# Reshaping a helical minibinder against MafK

The surface our binder covered was a long helical stretch of MafK, a basic leucine zipper transcription factor, here isoform X1 from the hedgehog Erinaceus europaeus. One end was rich in arginine and lysine, while the other mixed leucines with charged and polar residues. Along it lay a 93-residue minibinder made of two helices and a connecting loop.

Target sequence: MTTTPKPSKVFKVKKESGDKGPALSDAELVSMSVRELNQHLRGLGKEEVVRLKQRRRTLKNRGYAASCRIKRVTQRAELERQRGELQREVEKLARENGSMRRELDALRAKYEALQTFARTVARGPGKAAGTSVITIVTSAQLAASVPCSAAS

Starting binder: MNNQEKLEALLKLLIRLFLLGKKMKKVEKKAEKVFKKREKFMEKIEDNDDDDDDDDDEKDEEIEKDYADVQKASDELEEEMEEIAEMLKEIRQ

This is the structural model for those sequences.
């Protein structure tokens, strides 16, 4: 039962100081600086001063609570939206970079296999075993065409 | 900008958003603290008929500054979020 402080008299709006104070609106009272307020309070009775200060504090507390809550909810929602949008874009670019790197590695493997084969033919006791040449090229093509990995 | 440079720039912005989220939590805690301080002060004023108005005025002014500090910190978070959004637009071109 914690959230119901009962202001027993606040529901009555009758003028408690009645007919003597200058009529400050709620907006005027809230917008004043403390110094401006203190200048306005000169010449008022002590009980009127206390009541006016308390009214101003109550109004500011309600306004601050409402605006701060709304601002927090709005800021959090916008931050979460920006983060989600940015995270999706990062994931997309990371996938594209990974795909391009795998393609580059496949081409590099083909090129290195061809270089190795050329070196073997030029240098070795390599009379041309034609079957070997075809097999090497075919295997290098298959190895360099690495299928997309299932990871990620 | 190539894709790798773009990715690195976006990752830096993502880190900034993460750090901004931590700052936002700190502002939330500070705001809660100011709310509790103000509620306690309001409760004391209603219960007490002691009329030491000068001390109450000083406390009232202190709480006003705390409130303004929270609003200023919240506005700074908003400015940083807007800056990040602009940098995102530049990177996306």
């Amino acid at each position: 039962m914690t959230t119901t402080p009962k202001p027993s008299k606040v529901f009555k709006v009758k003028k408690e100081s009645g007919d003597k104070g200058p009529a400050l609106s709620d907006a005027e009272l809230v917008s004043m600086s403390v110094r401006e307020l203190n200048q306005h309070l000169r010449g008022l009775g002590k009980e009127e001063v206390v009541r006016l200060k308390q009214r101003r504090r109550t109004l500011k507390n309600r306004g601050y609570a409402a605006s701060c809550r709304i601002k927090r909810v709005t800021q959090r929602a916008e931050l979460e939206r920006q983060r989600g949008e940015l995270q999706r874009e990062v994931e997309k670019l990371a996938r594209e970079n990974g795909s391009m790197r795998r393609e580059l590695d496949a081409l590099r493997a083909k090129y290195e296999a061809l270089q190795t084969f050329a070196r073997t033919v030029a240098r070795g006791p390599g009379k041309a075993a034609g079957t070997s040449v075809i097999t090497i090229v075919t295997s290098a093509q298959l190895a360099a065409s690495v299928p997309c990995s299932a990871a990620s | 900008m190539n894709n790798q440079e773009k990715l690195e720039a976006l990752l830096k912005l993502l880190i900034r958003l993460f750090l901004l989220g931590k700052k936002m939590k700190k502002v939330e805690k500070k705001a809660e603290k100011v709310f509790k301080k103000r509620e306690k002060f309001m409760e004391k004023i209603e219960d007490n008929d002691d009329d030491d108005d000068d001390d109450d005025d000083e406390k009232d002014e202190e709480i006003e500054k705390d409130y303004a500090d929270v609003q200023k910190a919240s506005d700074e978070l908003e400015e940083e979020m807007e800056e990040i959004a602009e940098m995102l637009k530049e990177i996306r071109q």

All structures and effects on binding described here came from computational prediction, not from the bench. At each step, a script made substitutions in the best binder so far, which we will call the incumbent.

## 1. Y67I and M81T

The Y67I, M81T variant was predicted to bind less avidly than the incumbent, our starting design. In the second helix, I67 still rested on target Y64. But M81 had lain against target E78 and L79, with its backbone hydrogen-bonded to Q82, whereas threonine only grazed Q82. A short, polar side chain probably covered this patch poorly, although the substitutions were not separated.

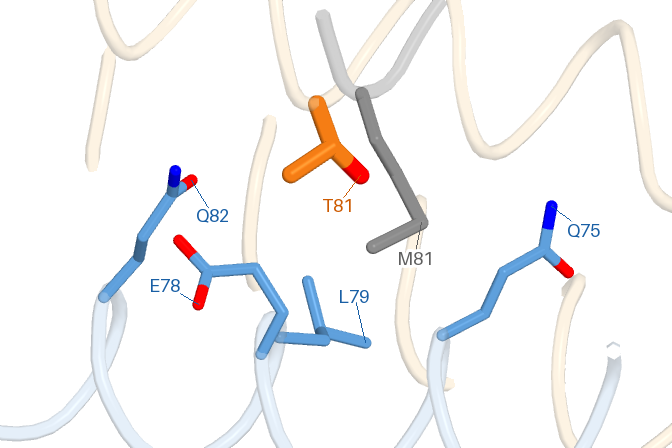
M81T beside target Q75, E78, L79 and Q82, with the old side chain gray, the new one orange and target residues blue. Only one of the repeated predictions is pictured each time, with dashes for its possible hydrogen bonds; a bond that most other predictions lack is treated as absent in the text.

## 2. F35Y and E46V

With F35Y and E46V, predicted binding held steady, so the incumbent stayed. F35, in the first helix, had contacted target Y64, A65 and C68; tyrosine kept only A65. Loop position 46 brushed target Q54 either way. New contacts elsewhere, including binder L88 against target E85, may have offset the loss.

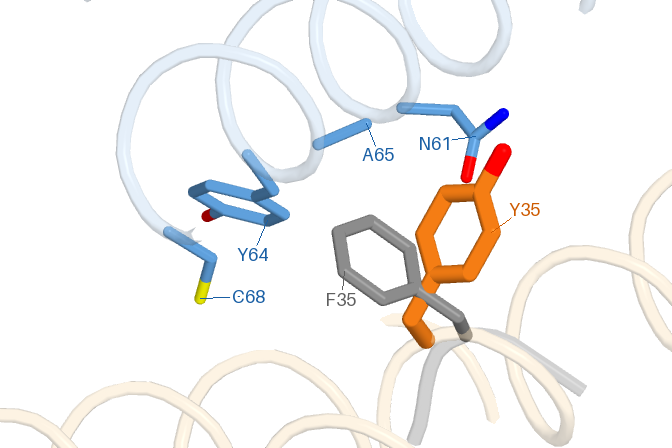
F35Y beside target N61, Y64, A65 and C68.

## 3. L7M and E46Y

Looking at L7M with E46Y, the computed verdict was neutral, and neither was kept. Near the binder's N-terminus, methionine covered target V90, L93 and A94 just as leucine had, a reasonable exchange on a greasy patch. The loop tyrosine found no lasting partner.

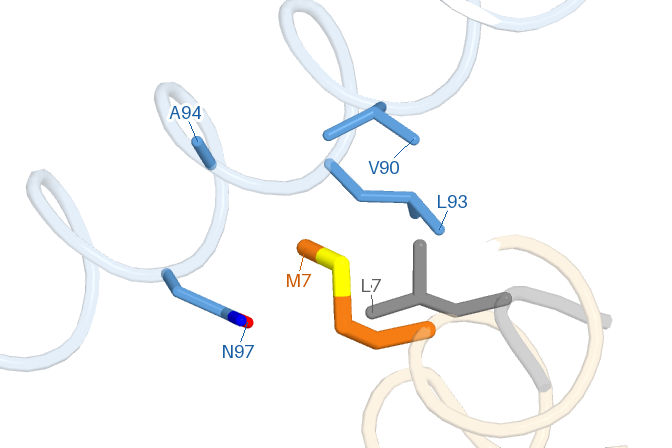
L7M beside target V90, L93, A94 and N97.

## 4. M42I and M81L

The M42I, M81L variant was expected to bind more avidly, and it became the incumbent. I42, late in the first helix, kept target R57 and added N61. L81 preserved methionine's contacts and added target Q75. Leucine is nonpolar and less flexible than methionine, which may suit a surface formed by target L79 and the carbon stems of its neighbors. Binder D56 also gained a salt bridge to target R57. This step alone could not divide the credit.

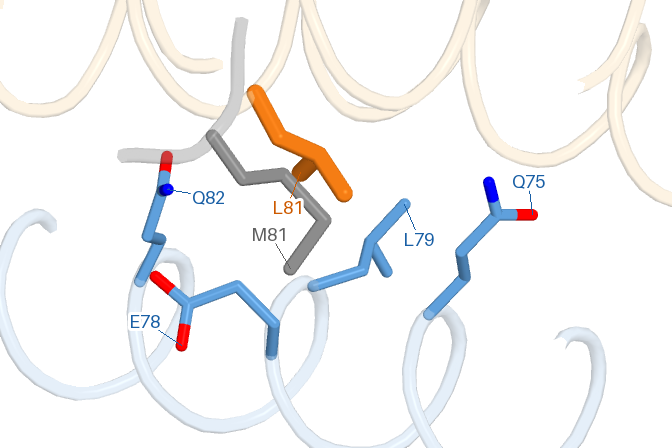
M81L beside target Q75, E78, L79 and Q82.

## 5. F35L

For F35L, modelled binding was about level with the incumbent, which stayed. Leucine held target Y64 and A65 but let go of C68, and the binder's D56 salt bridge disappeared. An aromatic ring at 35 seemed dispensable in this setting.

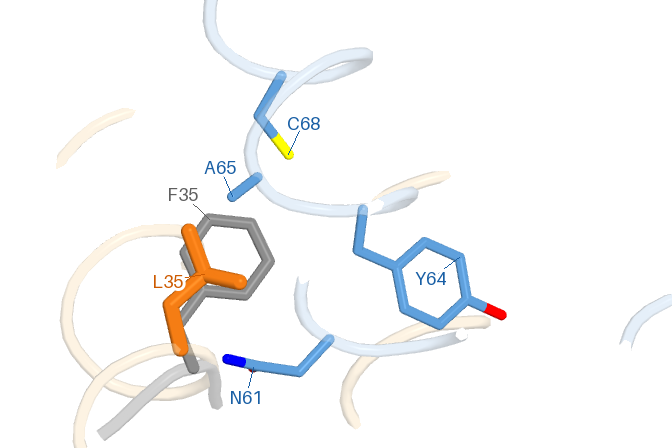
F35L beside target N61, Y64, A65 and C68.

## 6. Y67H

Turning to Y67H, the predicted verdict was neutral, and tyrosine was retained. Histidine leaned on target Y64 as tyrosine had, so the smaller ring apparently did the same job.

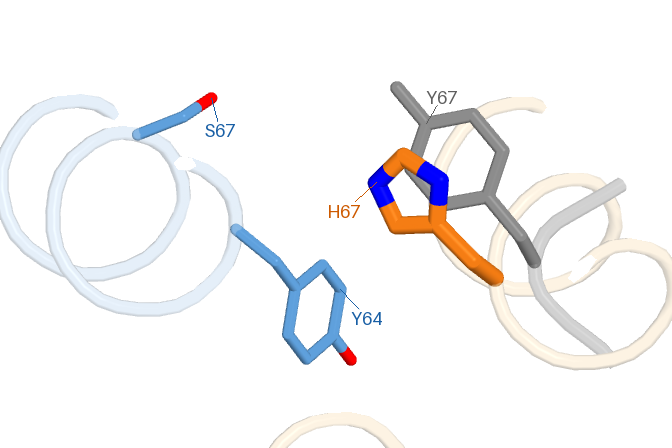
Y67H beside target Y64 and S67.

## 7. L88Y

The L88Y variant was predicted to bind more tightly and took over as incumbent. Near the end of the second helix, leucine had touched target E85 and L86; tyrosine kept both and reached E89. Its broad ring plausibly covered more of the leucine and the glutamate stems, outweighing the lost salt bridge between binder R92 and target E85.

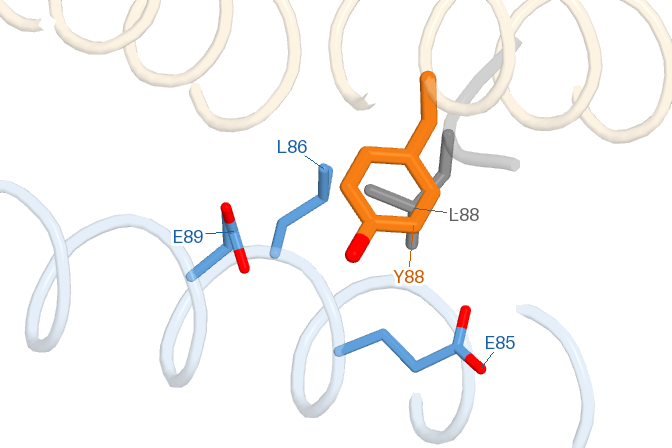
L88Y beside target E85, L86 and E89.

## 8. D56N

With D56N, computed binding hardly moved, and the incumbent stood. Aspartate, early in the second helix, had lain against target R57 and formed a salt bridge with it; neutral asparagine scarcely met it. That ion pair was evidently worth little, perhaps because water competes well for exposed charges.

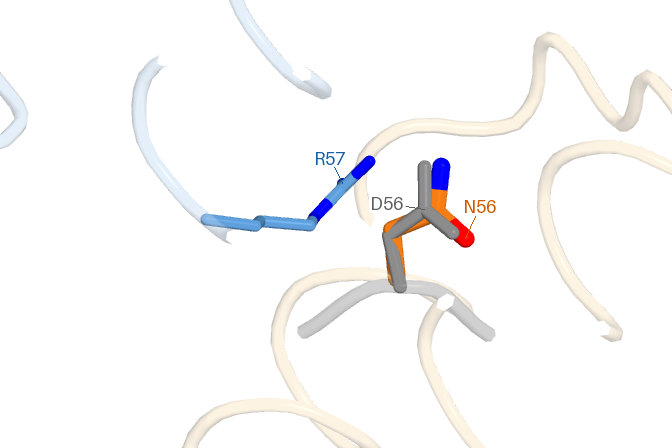
D56N beside target R57.

## 9. I42M

For the reversion I42M, the modelled verdict was neutral, so isoleucine remained. Methionine kept target R57 and N61 and added T58. Since either residue served here, we can infer that M81L probably supplied most of the gain in step 4.

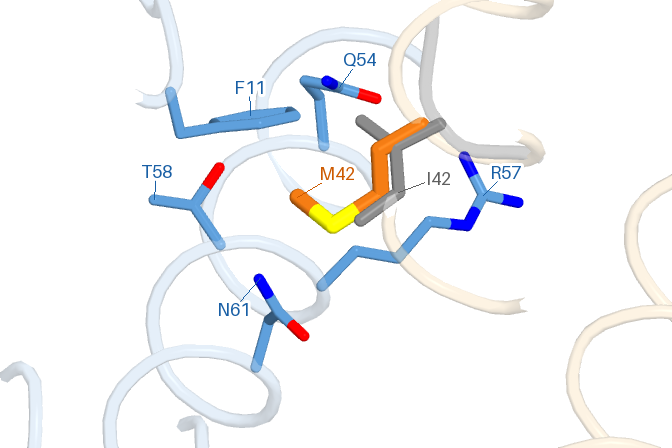
I42M beside target Q54, R57, T58 and N61, with the old binder laid onto the new pose.

## 10. L81F

The L81F variant was expected to bind far less avidly and was discarded. Phenylalanine touched target E78, L79 and Q82, but lost Q75 and the backbone hydrogen bond to Q82. Nearby, binder E78 traded a hydrogen bond to target Q75 for a salt bridge to K71. The rigid ring was probably too bulky for a site that suited leucine, so greasiness alone was not enough.

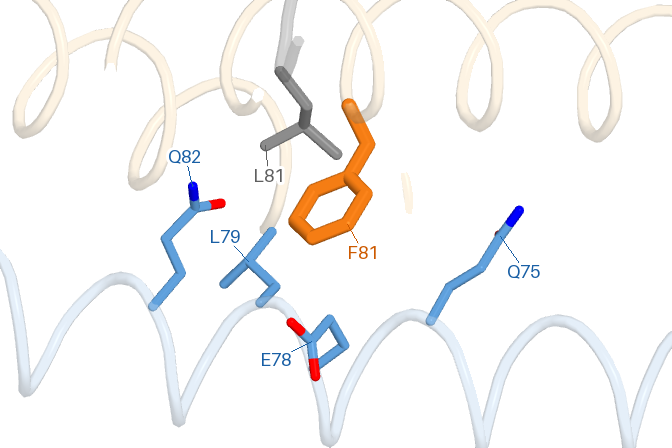
L81F beside target Q75, E78, L79 and Q82.

## 11. E46M and Y88Q

With E46M and Y88Q, predicted binding deteriorated, and both were dropped. The binder adopted a different pose. Position 88 left target E85, L86 and E89 for L93, N97 and M100, while position 46 left Q54 and just skimmed R76. Earlier changes at 46 had been tolerated, making loss of the tyrosine ring the likelier cause.

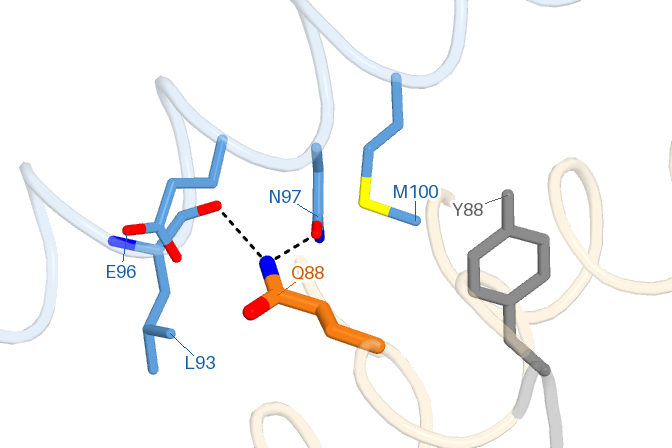
Y88Q beside target L93, E96, N97 and M100, with the old binder laid onto the new pose.

## 12. F35L and E39K

Looking at F35L with E39K, the computed verdict was strongly unfavorable, and the incumbent stayed. In its current model, F35 contacted target N61 and A65, and E39 hydrogen-bonded to N61. The variant docked differently, with L35 far away on target L86 and K39 unpartnered. F35L alone had been tolerated in an earlier background, so suspicion fell on placing a positive charge beside the target's basic stretch.

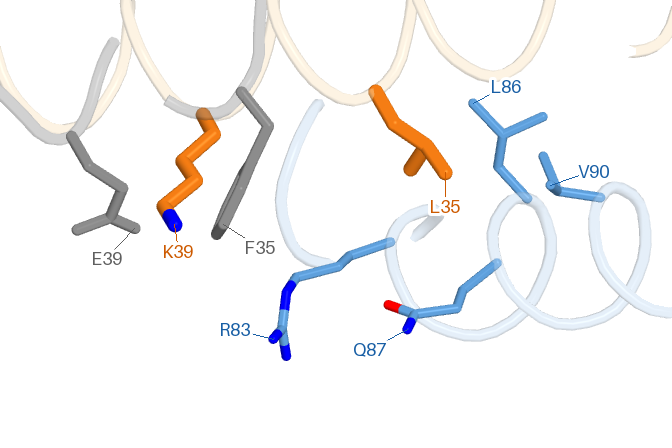
F35L and E39K with target R83, L86, Q87 and V90, the old binder laid onto the new pose.

## 13. L20V, A31N, R38H and Y67H

The variant carrying L20V, A31N, R38H and Y67H was predicted to bind more avidly, and all four were carried forward. V20 met target L79, where leucine had made no consistent contact. A31 had only grazed target C68 and R72; asparagine settled against A65 and C68 and hydrogen-bonded to the A65 backbone. H38 rested on target N61, which arginine had merely brushed. H67 kept tyrosine's contacts with target N61 and Y64 and added A65.

Binder F35 and E39 also reached target R62. Removing arginine may have eased repulsion in this basic region, but no single substitution could claim the gain, and Y67H alone had earlier been neutral.

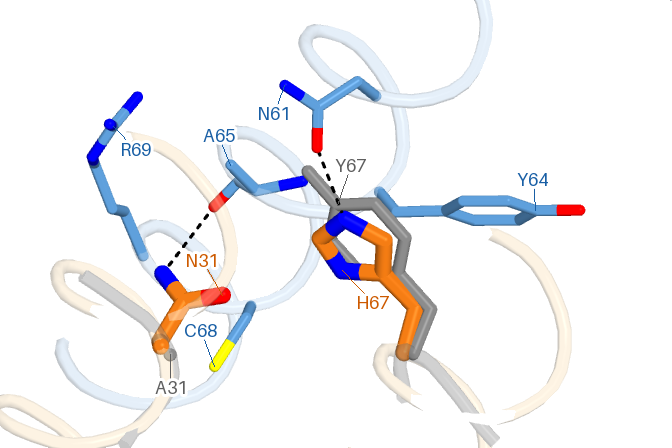
Y67H and A31N beside target N61, Y64, A65, C68 and R69, with the old binder laid onto the new pose.

## 14. L13E, I42L, E64M and E78D

With L13E, I42L, E64M and E78D, modelled binding fell sharply, and the set was rejected. L13 had covered target L86, and I42 target Q54 and R57. Binder E64 had paired with target K60 and Y64, and binder E78 with target K71 and Q75. In a different pose, all these contacts vanished, and L42 landed on target R76 and E80. Charging a nonpolar contact, removing one acid and shortening another could each have contributed.

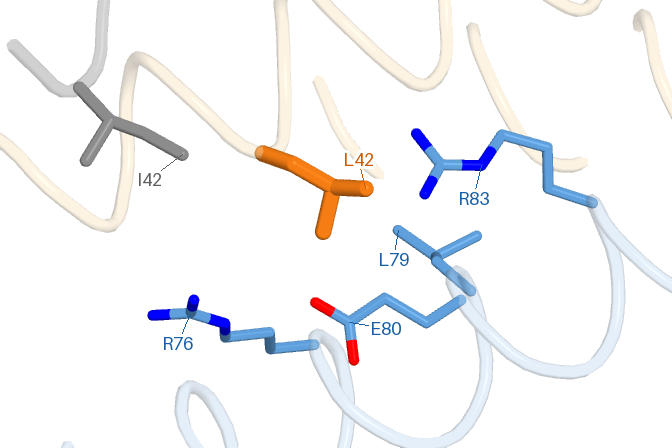
I42L beside target R76, L79, E80 and R83, with the old binder laid onto the new pose.

## 15. L10E and L11A

For L10E with L11A, the predicted verdict was unfavorable, so the leucines stayed. Both had contacted target V90, with L10 also touching E89. The pose shifted: E10 moved to target L93, A94 and N97, A11 lost contact, and binder L7 left V90 too. Stripping nonpolar cover from that valine probably loosened this end.

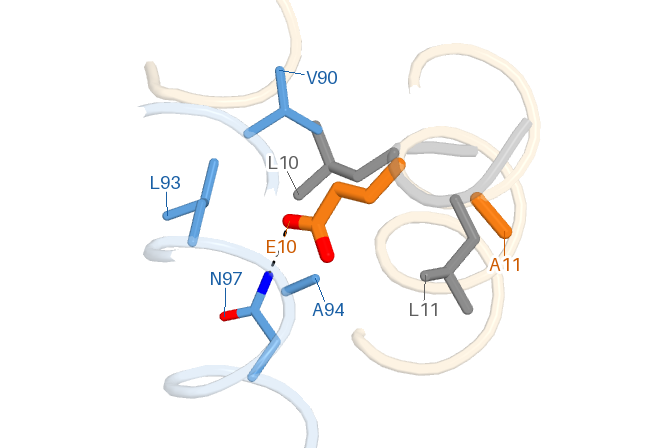
L10E and L11A beside target V90, L93, A94 and N97, with the old binder laid onto the new pose.

## 16. E43K

The E43K variant was expected to bind about as well as the incumbent and was not adopted. Neither side chain, late in the first helix, engaged the target consistently, which probably explained why this charge reversal was tolerated.

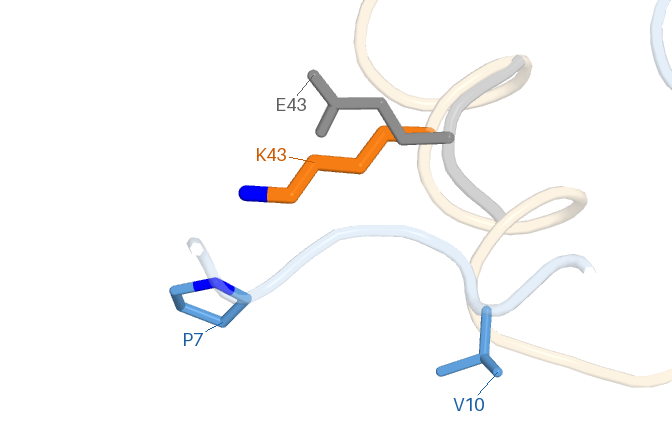
E43K with target P7 and V10.

## 17. L10F, F35M, I42Y and K59I

With L10F, F35M, I42Y and K59I, computed binding deteriorated greatly, and the incumbent held. The binder slid along the target. Position 10 moved from target E89 and V90 to V90, L93 and A94; position 35 from N61, R62 and A65 to R69; and position 42 from Q54 and R57 to N61. Position 59 lost its faint touch on target R57. The new rings may have disturbed the fit, but no culprit was isolated.

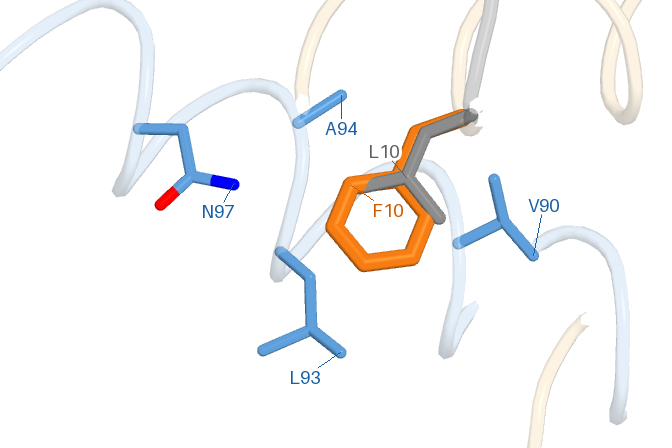
L10F beside target V90, L93, A94 and N97, with the old binder laid onto the new pose.

## What MafK asked of a binder

The best design came from step 13 and carried L20V, A31N, R38H, M42I, Y67H, M81L and L88Y. It had a confidently modelled interface and was predicted to bind far better than the start.

Final binder: MNNQEKLEALLKLLIRLFLVGKKMKKVEKKNEKVFKKHEKFIEKIEDNDDDDDDDDDEKDEEIEKDHADVQKASDELEEELEEIAEMYKEIRQ

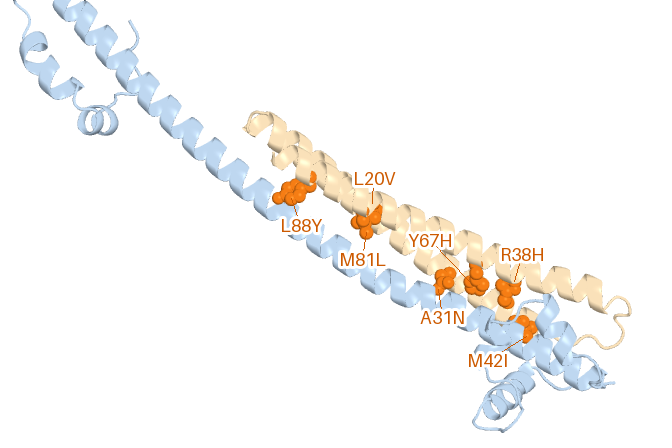
The whole final complex, with the target pale blue, the binder pale orange and side chains that differ from the start as orange spheres.

Along target L79, L86, V90 and their neighbors, the predictions favored nonpolar cover from binder positions 7, 10, 11, 13, 14, 17, 20 and 24. The clearest preferences were a medium-sized aliphatic residue, leucine, at 81 and a broad tyrosine ring at 88.

Around target N61 to C68, they favored N31, H38 and H67 as a group, alongside F35. The target's basic residues were met by binder acids, notably E39 at R62, E64 at K60 and E78 at K71. Position 42 accepted isoleucine or methionine, and 43, 46 and 56 appeared forgiving.

The predictions argued against phenylalanine at 81 and, less directly because other substitutions came along, against threonine at 81, glutamine at 88, lysine at 39, and charged or tiny residues in place of the first helix's contacting leucines.